# Study questions on a flavodoxin surface and a small helical binder

How does a small protein hold a surface that is greasy in one place and polar in the next? The target here is a flavodoxin from Bacteroidales, possibly one domain of a longer protein; flavodoxins are small electron carriers that use a flavin cofactor. The site offers exposed hydrophobic and aromatic side chains from its loops, interrupted by histidines, an asparagine and acidic residues. A binder must cover the first kind without stranding the second. The structures and the binding outcomes below are all computed predictions; nothing has been measured in the laboratory.

Target sequence: MKKIGIFYGSTTGTTLEVAQEIAKCLDVKPEDVHDVASVSPSSVAGYDMVILGASTWGAGDLQEDMATFIDGLQALDLENKEVAIFGCGDESMSDTFCNSVGEIYHRLHDTHAMFIAPFNNDGYNYQHSDSNVHGLIVGLCIDNVNHPEMTSDRVKKWCDVIKEEIV

Starting binder, a minibinder of 77 residues: MSKYPVSEEAREALREAYRKANPEERELILKLQEQGSLEDILDLIVEYSKEHGGLSTVLAKLFYEIYDLLQEAKAAQ

Predicted starting complex, target first:
Amino acid sequence: MKKIGIFYGSTTGTTLEVAQEIAKCLDVKPEDVHDVASVSPSSVAGYDMVILGASTWGAGDLQEDMATFIDGLQALDLENKEVAIFGCGDESMSDTFCNSVGEIYHRLHDTHAMFIAPFNNDGYNYQHSDSNVHGLIVGLCIDNVNHPEMTSDRVKKWCDVIKEEIV
Amino acid sequence: MSKYPVSEEAREALREAYRKANPEERELILKLQEQGSLEDILDLIVEYSKEHGGLSTVLAKLFYEIYDLLQEAKAAQ
Repeated sequence: MKKIGIFYGSTTGTTLEVAQEIAKCLDVKPEDVHDVASVSPSSVAGYDMVILGASTWGAGDLQEDMATFIDGLQALDLENKEVAIFGCGDESMSDTFCNSVGEIYHRLHDTHAMFIAPFNNDGYNYQHSDSNVHGLIVGLCIDNVNHPEMTSDRVKKWCDVIKEEIV
Repeated sequence: MSKYPVSEEAREALREAYRKANPEERELILKLQEQGSLEDILDLIVEYSKEHGGLSTVLAKLFYEIYDLLQEAKAAQ
């Protein structure tokens, strides 16, 4: 049985809400859901699977607390870790939709983490997202601003993919 | 023409993925083994992902391994 930790960077609470919904779907205890502002990057050592999530701000910027947390993770060798990524964005910011997902992937690439659970962006309407790596969306993108009605189903389907990895 | 040929490392990644895959995934991997370039392998995996709404961990790992090999080949050029 894989131990799962959820680590989120949230400014307005939207990413926290998504993190809590993921935790509910995966039966992750509240003690294993971490605000990255309140824990050190070394906290990931206790988990087999790390789920990282952050909002996208301004001109496509990664949420500040997660950016700091990722700085610490970049220095680690994550070869034994599976990493799943989620992010919250706004499709009306059409050139930077959920760029946080792509930034987390690219910044952690050299850590040797095993990235899992890519997921499509069907139903969203945007021009560009850094989450697209050679045609594959490398994590779960969520838009609670424009499409709140899509979130629960998308989270459930994404978690179903992750559940196959837990068993 | 910027396509990069399938390396021995890519062939080994495909064989390892085949050993771990379920029957449906094995059908895809057999098609991937017939491709002449890293880009064509990646494109087929992406098509599969779109048709199925995502990728299993076996196929996701394969995608990233092949993608890394493509980036390495580009950097060596």

In the starting model, the binder's helices 3 and 4 and the loop between them face the target. L55, A60, F63 and Y64 meet its hydrophobic residues, while D43, T57 and D68 form hydrogen bonds to H134, E165 and H109. Each trial below alters the best design so far, and a replacement is carried forward only if the result is predicted to be better.

1. Binder residue Y64, on helix 4, packs against the target's Y105, F115 and V138. When you have a moment, how does the Y64H variant compare with the best design so far in its affinity for the target? It is predicted to fall short, so Y64 stays. H64 still packs against all three residues and gains a hydrogen bond to Y105, while the binder's K61 now reaches M114. A likely reason is that histidine's more polar ring suits the greasy F115 and V138 less well.

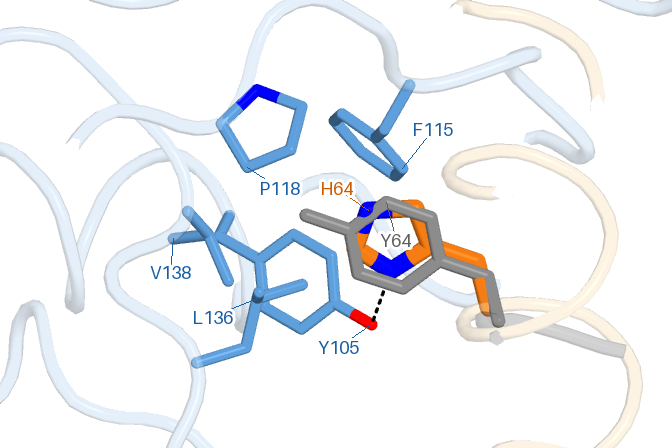
Close-up of Y64H, with the old side chain in gray, the new one in orange and the target's Y105, F115, P118, L136 and V138 in blue. These views use one predicted model apiece and draw its polar contacts as dashes; the discussion ignores those that don't recur across predictions.

2. Now take two replacements together, G53R and F63M. G53, in the loop before helix 4, makes only slight contact with the target's F119 and N120; F63, on helix 4, packs against L136. If these were the only differences from the best design so far, would binding remain the same? No, it is predicted to decrease, and by a large margin, so neither is kept. The model gives no trustworthy placement for the new side chains, so their contacts cannot be read. Arginine brings bulk and charge to a glycine position, which may be part of the trouble, but the pair cannot be separated.

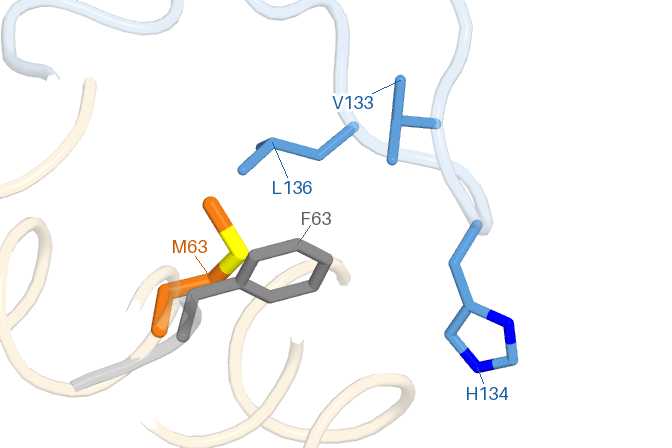
Close-up of F63M, with the target's V133, H134 and L136.

3. L42, on helix 3, packs against the target's H134, and Y64 holds the contacts described in the first trial. Tell me plainly whether L42S and Y64F, made together, help or harm the binder's binding. They harm it, according to the prediction, and the best design so far is unchanged. S42 exchanges its packing for a hydrogen bond to H134, and F64 still packs against Y105, F115 and V138. One replacement removes hydrophobic surface and the other removes a hydroxyl; either loss could matter, and this trial does not say which does.

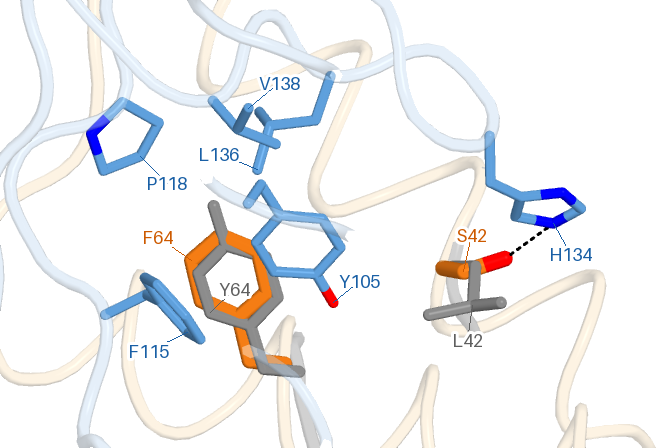
Close-up of Y64F and L42S, with the target's Y105, F115, P118, H134, L136 and V138.

4. L55, in the loop, packs against the target's P118 and L136, and A60, on helix 4, packs against P118. Report the expected binding outcome of L55V with A60S relative to the best design so far. It is likely impaired, and both are dropped. V55 keeps only a faint touch on P118, S60 still packs there, and the binder's V46 loses its contact with L136. The shorter valine covering less of the greasy surface would fit this result, though the serine may share the blame.

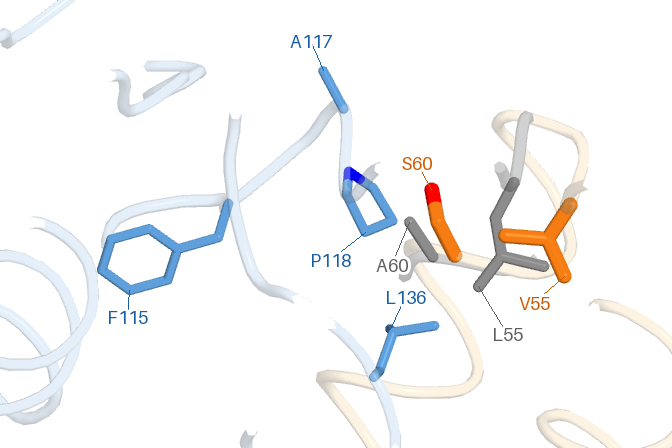
Close-up of L55V and A60S, with the target's F115, A117, P118 and L136.

5. Here L42, which packs against the target's H134, becomes lysine, and A60, which packs against P118, becomes leucine. I'm curious whether L42K and A60L leave the target bound more firmly than the best design so far does. No, far less firmly, by the prediction, and neither goes forward. The modelled pose is too uncertain to show what K42 or L60 touches. A new charge at one position and added bulk at the other are both plausible causes, and the trial cannot choose between them.

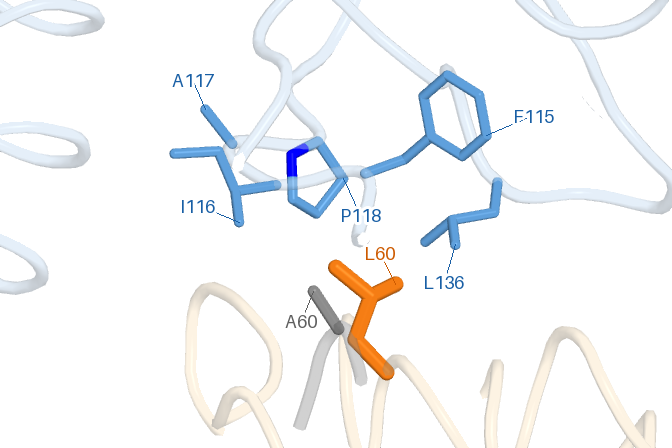
Close-up of A60L, with the target's F115, I116, A117, P118 and L136.

6. M1 sits in the loose stretch at the start of the binder and has no steady contact with the target. Does binding survive M1G intact? Yes, and it is predicted to improve, so G1 joins the best design so far. G1 has no steady contact with the target either. The contacts therefore do not explain the gain, and it offers no lesson about interface chemistry.

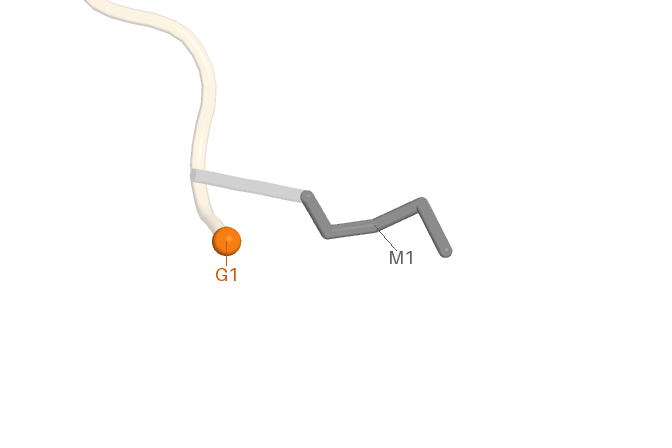
Close-up of M1G, with the old binder laid onto the new pose and no target residue close enough to be drawn.

7. Two replacements on helix 3 come next, I45L and S49F. I45 has no steady contact with the target, while S49 forms hydrogen bonds to N120 through both its backbone and its side chain. When you have a moment, how does this variant compare with the best design so far in its affinity for the target? It is predicted to outperform it, and both replacements are carried forward. F49 packs against P118, F119, N120, L136 and I137. The binder's G53 gains backbone hydrogen bonding to N120 and Y64 reaches L136, although E39 and D43 lose contacts with H134 and V46 loses L136. A large aromatic side chain among greasy neighbors probably helps, but I45L came along and its share is unknown.

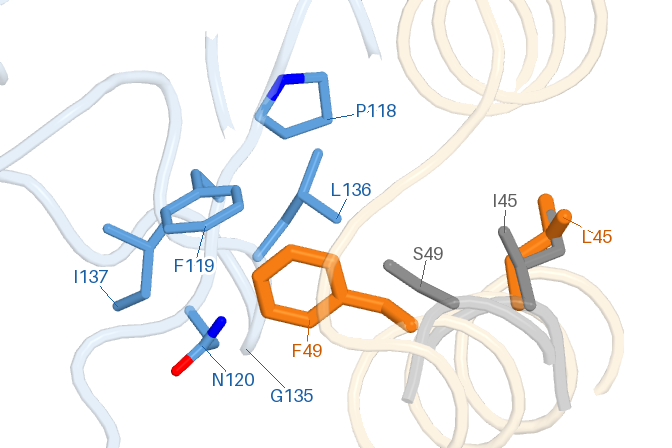
Close-up of S49F and I45L, with the target's P118, F119, N120, G135, L136 and I137.

8. S2, near the start of the binder, and I41, on helix 3, both lack steady contact with the target. If S2P and I41V were the only differences from the best design so far, would binding remain the same? Yes, it is predicted to stay about the same, so the best design so far is left as it was. P2 and V41 have no steady target contact either, which is consistent with the small effect.

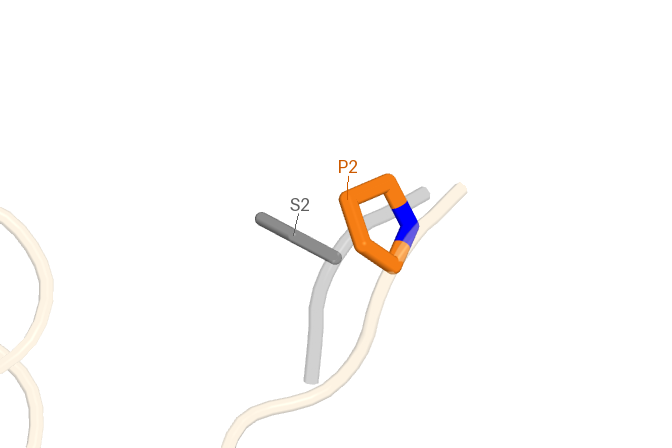
Close-up of S2P, with no target residue close enough to be drawn.

9. G54, in the loop, just grazes the target's P118 and F119; E72, on helix 4, has no steady contact with the target. Tell me plainly whether G54V and E72A together help or harm the binder's binding. They help, by the prediction, and both are carried forward. V54 packs against F119 and V161, A72 remains without steady contact, and G53 gives up one of its backbone hydrogen bonds to N120. Valine's added hydrophobic surface is the likelier source of the gain, though E72A was not tested apart from it.

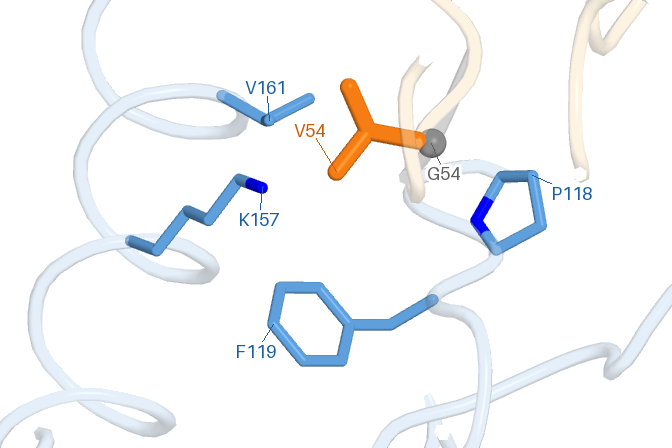
Close-up of G54V, with the target's P118, F119, K157 and V161.

10. A21 lies in a loop without steady target contact, while Y64 now packs against Y105, F115, L136 and V138. Report the expected binding outcome of A21G with Y64G relative to the best design so far. It is likely comparable, and neither replacement is adopted. G64 keeps only a slight touch on Y105. Elsewhere in the binder, D43 gains a hydrogen bond to H134, V46 packs against H134, and G53 gains a backbone hydrogen bond to N120. These new contacts may offset the lost aromatic ring, but that is a guess, and A21G could also contribute.

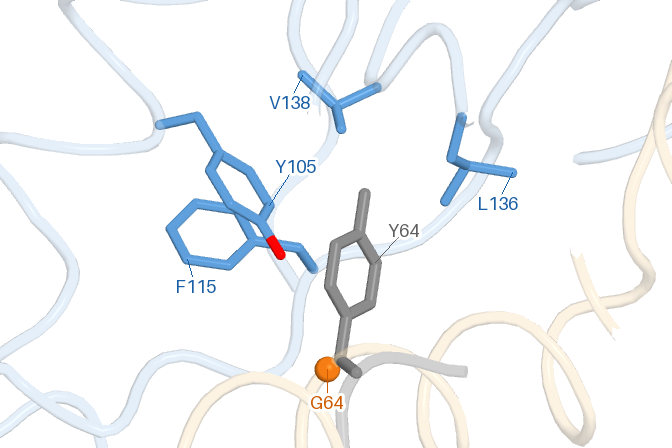
Close-up of Y64G, with the target's Y105, F115, L136 and V138.

11. V54 packs against the target's F119 and V161, and T57, at the start of helix 4, both packs against E165 and forms a hydrogen bond to it. I'm curious whether V54Y and T57F leave the target bound more firmly than the best design so far does. No, about as firmly, by the prediction, so V54 and T57 stay. Y54 keeps the same two partners. F57 loses the hydrogen bond but packs against M49, E82, I116, I162 and E165. The binder's G53 gains a backbone hydrogen bond to N120, while F49 loses its packing there. New greasy contact may roughly repay the lost polar one.

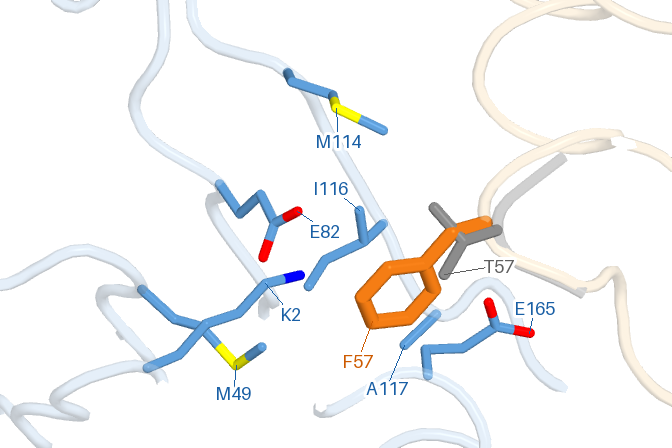
Close-up of T57F, with the target's K2, M49, E82, M114, I116, A117 and E165.

12. F49, on helix 3, packs against the target's P118, F119, N120, L136 and I137. Does binding survive F49Y intact? No, it is predicted to weaken, and F49 is retained. Y49's side chain forms hydrogen bonds to the backbone of F119 and I137, yet it no longer packs against P118 or I137. Nearby, G53 exchanges its backbone-to-backbone hydrogen bond with N120 for another backbone hydrogen bond to that residue, L55 loses P118, and K61 leaves M114 for a salt bridge with E165. The added hydroxyl probably fits this greasy pocket poorly, and the new hydrogen bonds do not seem to make up for it.

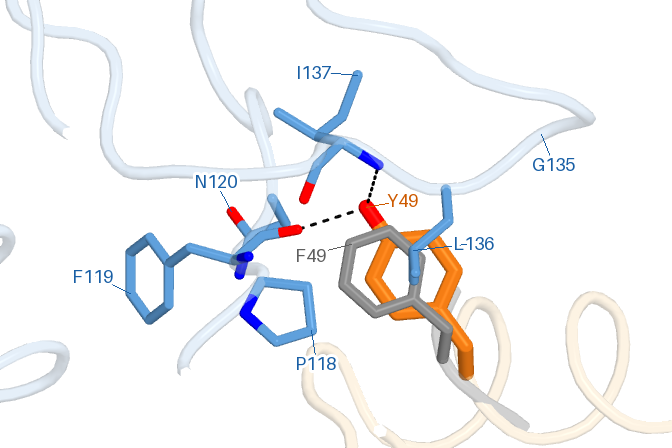
Close-up of F49Y, with the target's P118, F119, N120, G135, L136 and I137.

13. K61, on helix 4, forms a salt bridge with the target's E82 and packs against M114. When you have a moment, how does the K61S variant compare with the best design so far in its affinity for the target? It is predicted to match it closely, and K61 is kept. S61 has no charge to pair with E82 and only brushes M114. The salt bridge therefore appears to add little to the predicted binding.

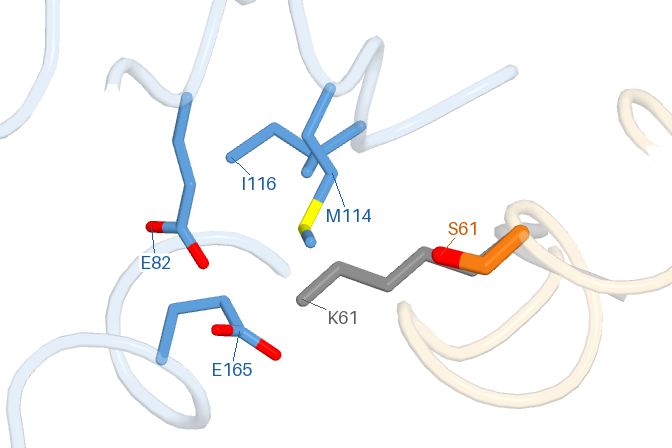
Close-up of K61S, with the target's E82, M114, I116 and E165.

14. This trial joins V54L to Y64H. V54 packs against the target's F119 and V161, and Y64 against Y105, F115, L136 and V138. If these were the only differences from the best design so far, would binding remain the same? No, it is predicted to decrease greatly, and both are rejected. L54 keeps its two partners. H64 forms a hydrogen bond to Y105 but loses L136, and the binder's K61 packs against E82 and I116 while lying near the like charge of the target's K2. Histidine's polarity again seems a poor match for greasy neighbors, though V54L may add to the loss.

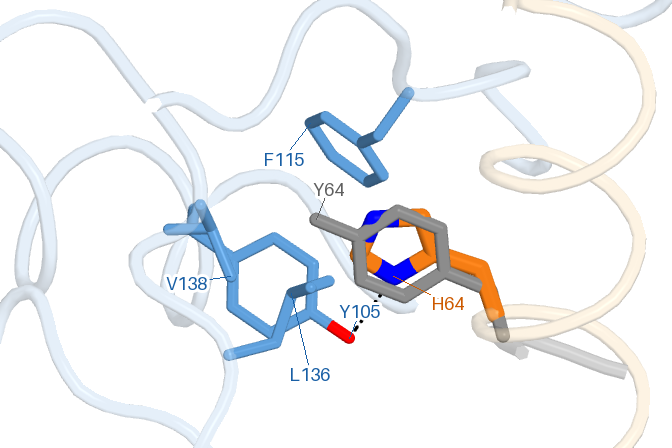
Close-up of Y64H, with the target's Y105, F115, L136 and V138.

15. A60, on helix 4, packs against the target's P118 with a very small side chain. Tell me plainly whether A60V helps or harms the binder's binding. It harms it, and severely, according to the prediction, so A60 remains. V60 still packs against P118, so the listed contacts alone do not account for so large a drop. Valine's extra bulk may simply be too much for the space here.

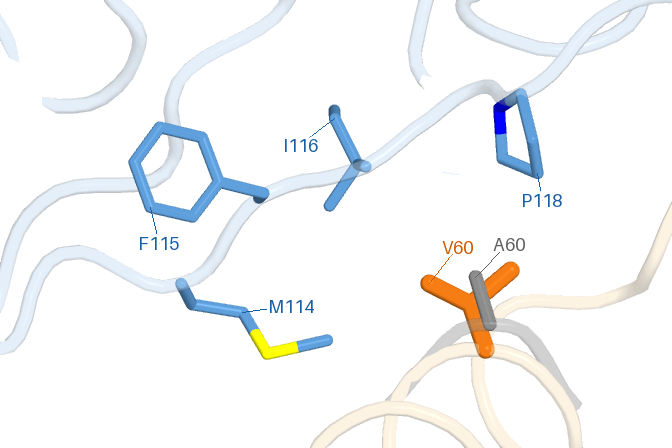
Close-up of A60V, with the target's M114, F115, I116 and P118.

16. Y64 packs against the target's Y105, F115, L136 and V138, and Y67, one helical turn along, packs against V133 and H134. Report the expected binding outcome of Y64S with Y67F relative to the best design so far. It is likely much impaired, and neither is carried forward. S64 only skims Y105, A113 and F115, while F67 packs against Y105, H106 and V133 but leaves H134. D43 gains a hydrogen bond to H134, G53 one from its backbone to N120, and A60 packs against I116. Losing the broad ring for a small polar side chain may contribute, but Y67F is not isolated.

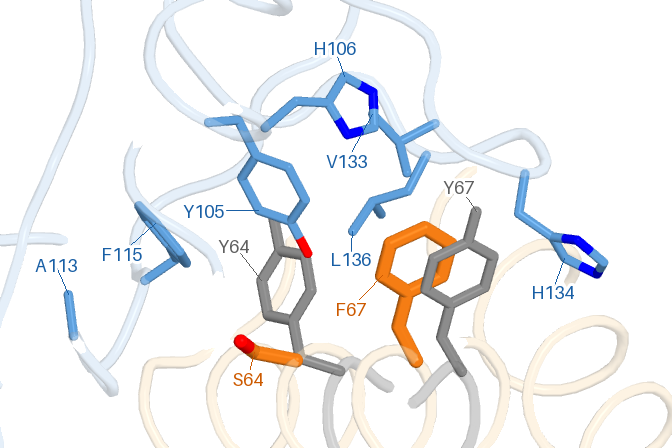
Close-up of Y67F and Y64S, with the target's Y105, H106, A113, F115, V133, H134 and L136.

The best design overall is the starting binder with M1G, I45L, S49F, G54V and E72A, and it is predicted to bind far better than the start.

Final sequence: GSKYPVSEEAREALREAYRKANPEERELILKLQEQGSLEDILDLLVEYFKEHGVLSTVLAKLFYEIYDLLQAAKAAQ

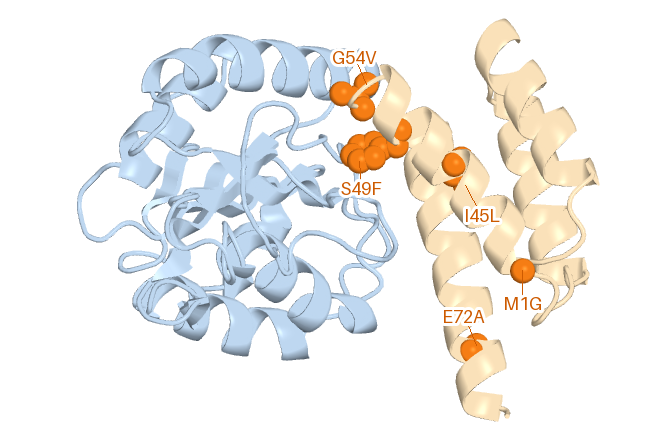
The whole final complex, with the target in pale blue, the binder in pale orange and the side chains that differ from the start as orange spheres.

What does this target want from a binder? The predictions favor a hydrophobic face built from helix 3, helix 4 and the loop between them, with a few polar contacts at its edges. Position 49 appears to want phenylalanine, set among P118, F119, L136 and I137; tyrosine, tested alone, is predicted to be worse. Position 54 favors a hydrophobic side chain against F119 and V161. Valine is the choice carried forward, though it arrived with E72A.

Position 60 favors alanine. Valine alone is predicted to be very harmful, and the serine and leucine variants also did poorly, each alongside another replacement. Position 64 is best left as tyrosine, and histidine is the change to avoid there. Glycine, paired with A21G, is predicted to be about neutral, so the ring's exact value remains uncertain. Leucine at 55 and 42 and phenylalanine at 63 are sensible to keep, but their replacements were tried only in pairs.

Polar contacts call for more caution. The K61 salt bridge with E82 looks dispensable, and the T57 hydrogen bond to E165 may be replaceable by aromatic packing. D68 and its hydrogen bond to H109 were never tested. Overall, the predictions favor filling the greasy surface where there is room, keeping position 60 small, and not expecting a new hydrogen bond to pay for lost hydrophobic fit.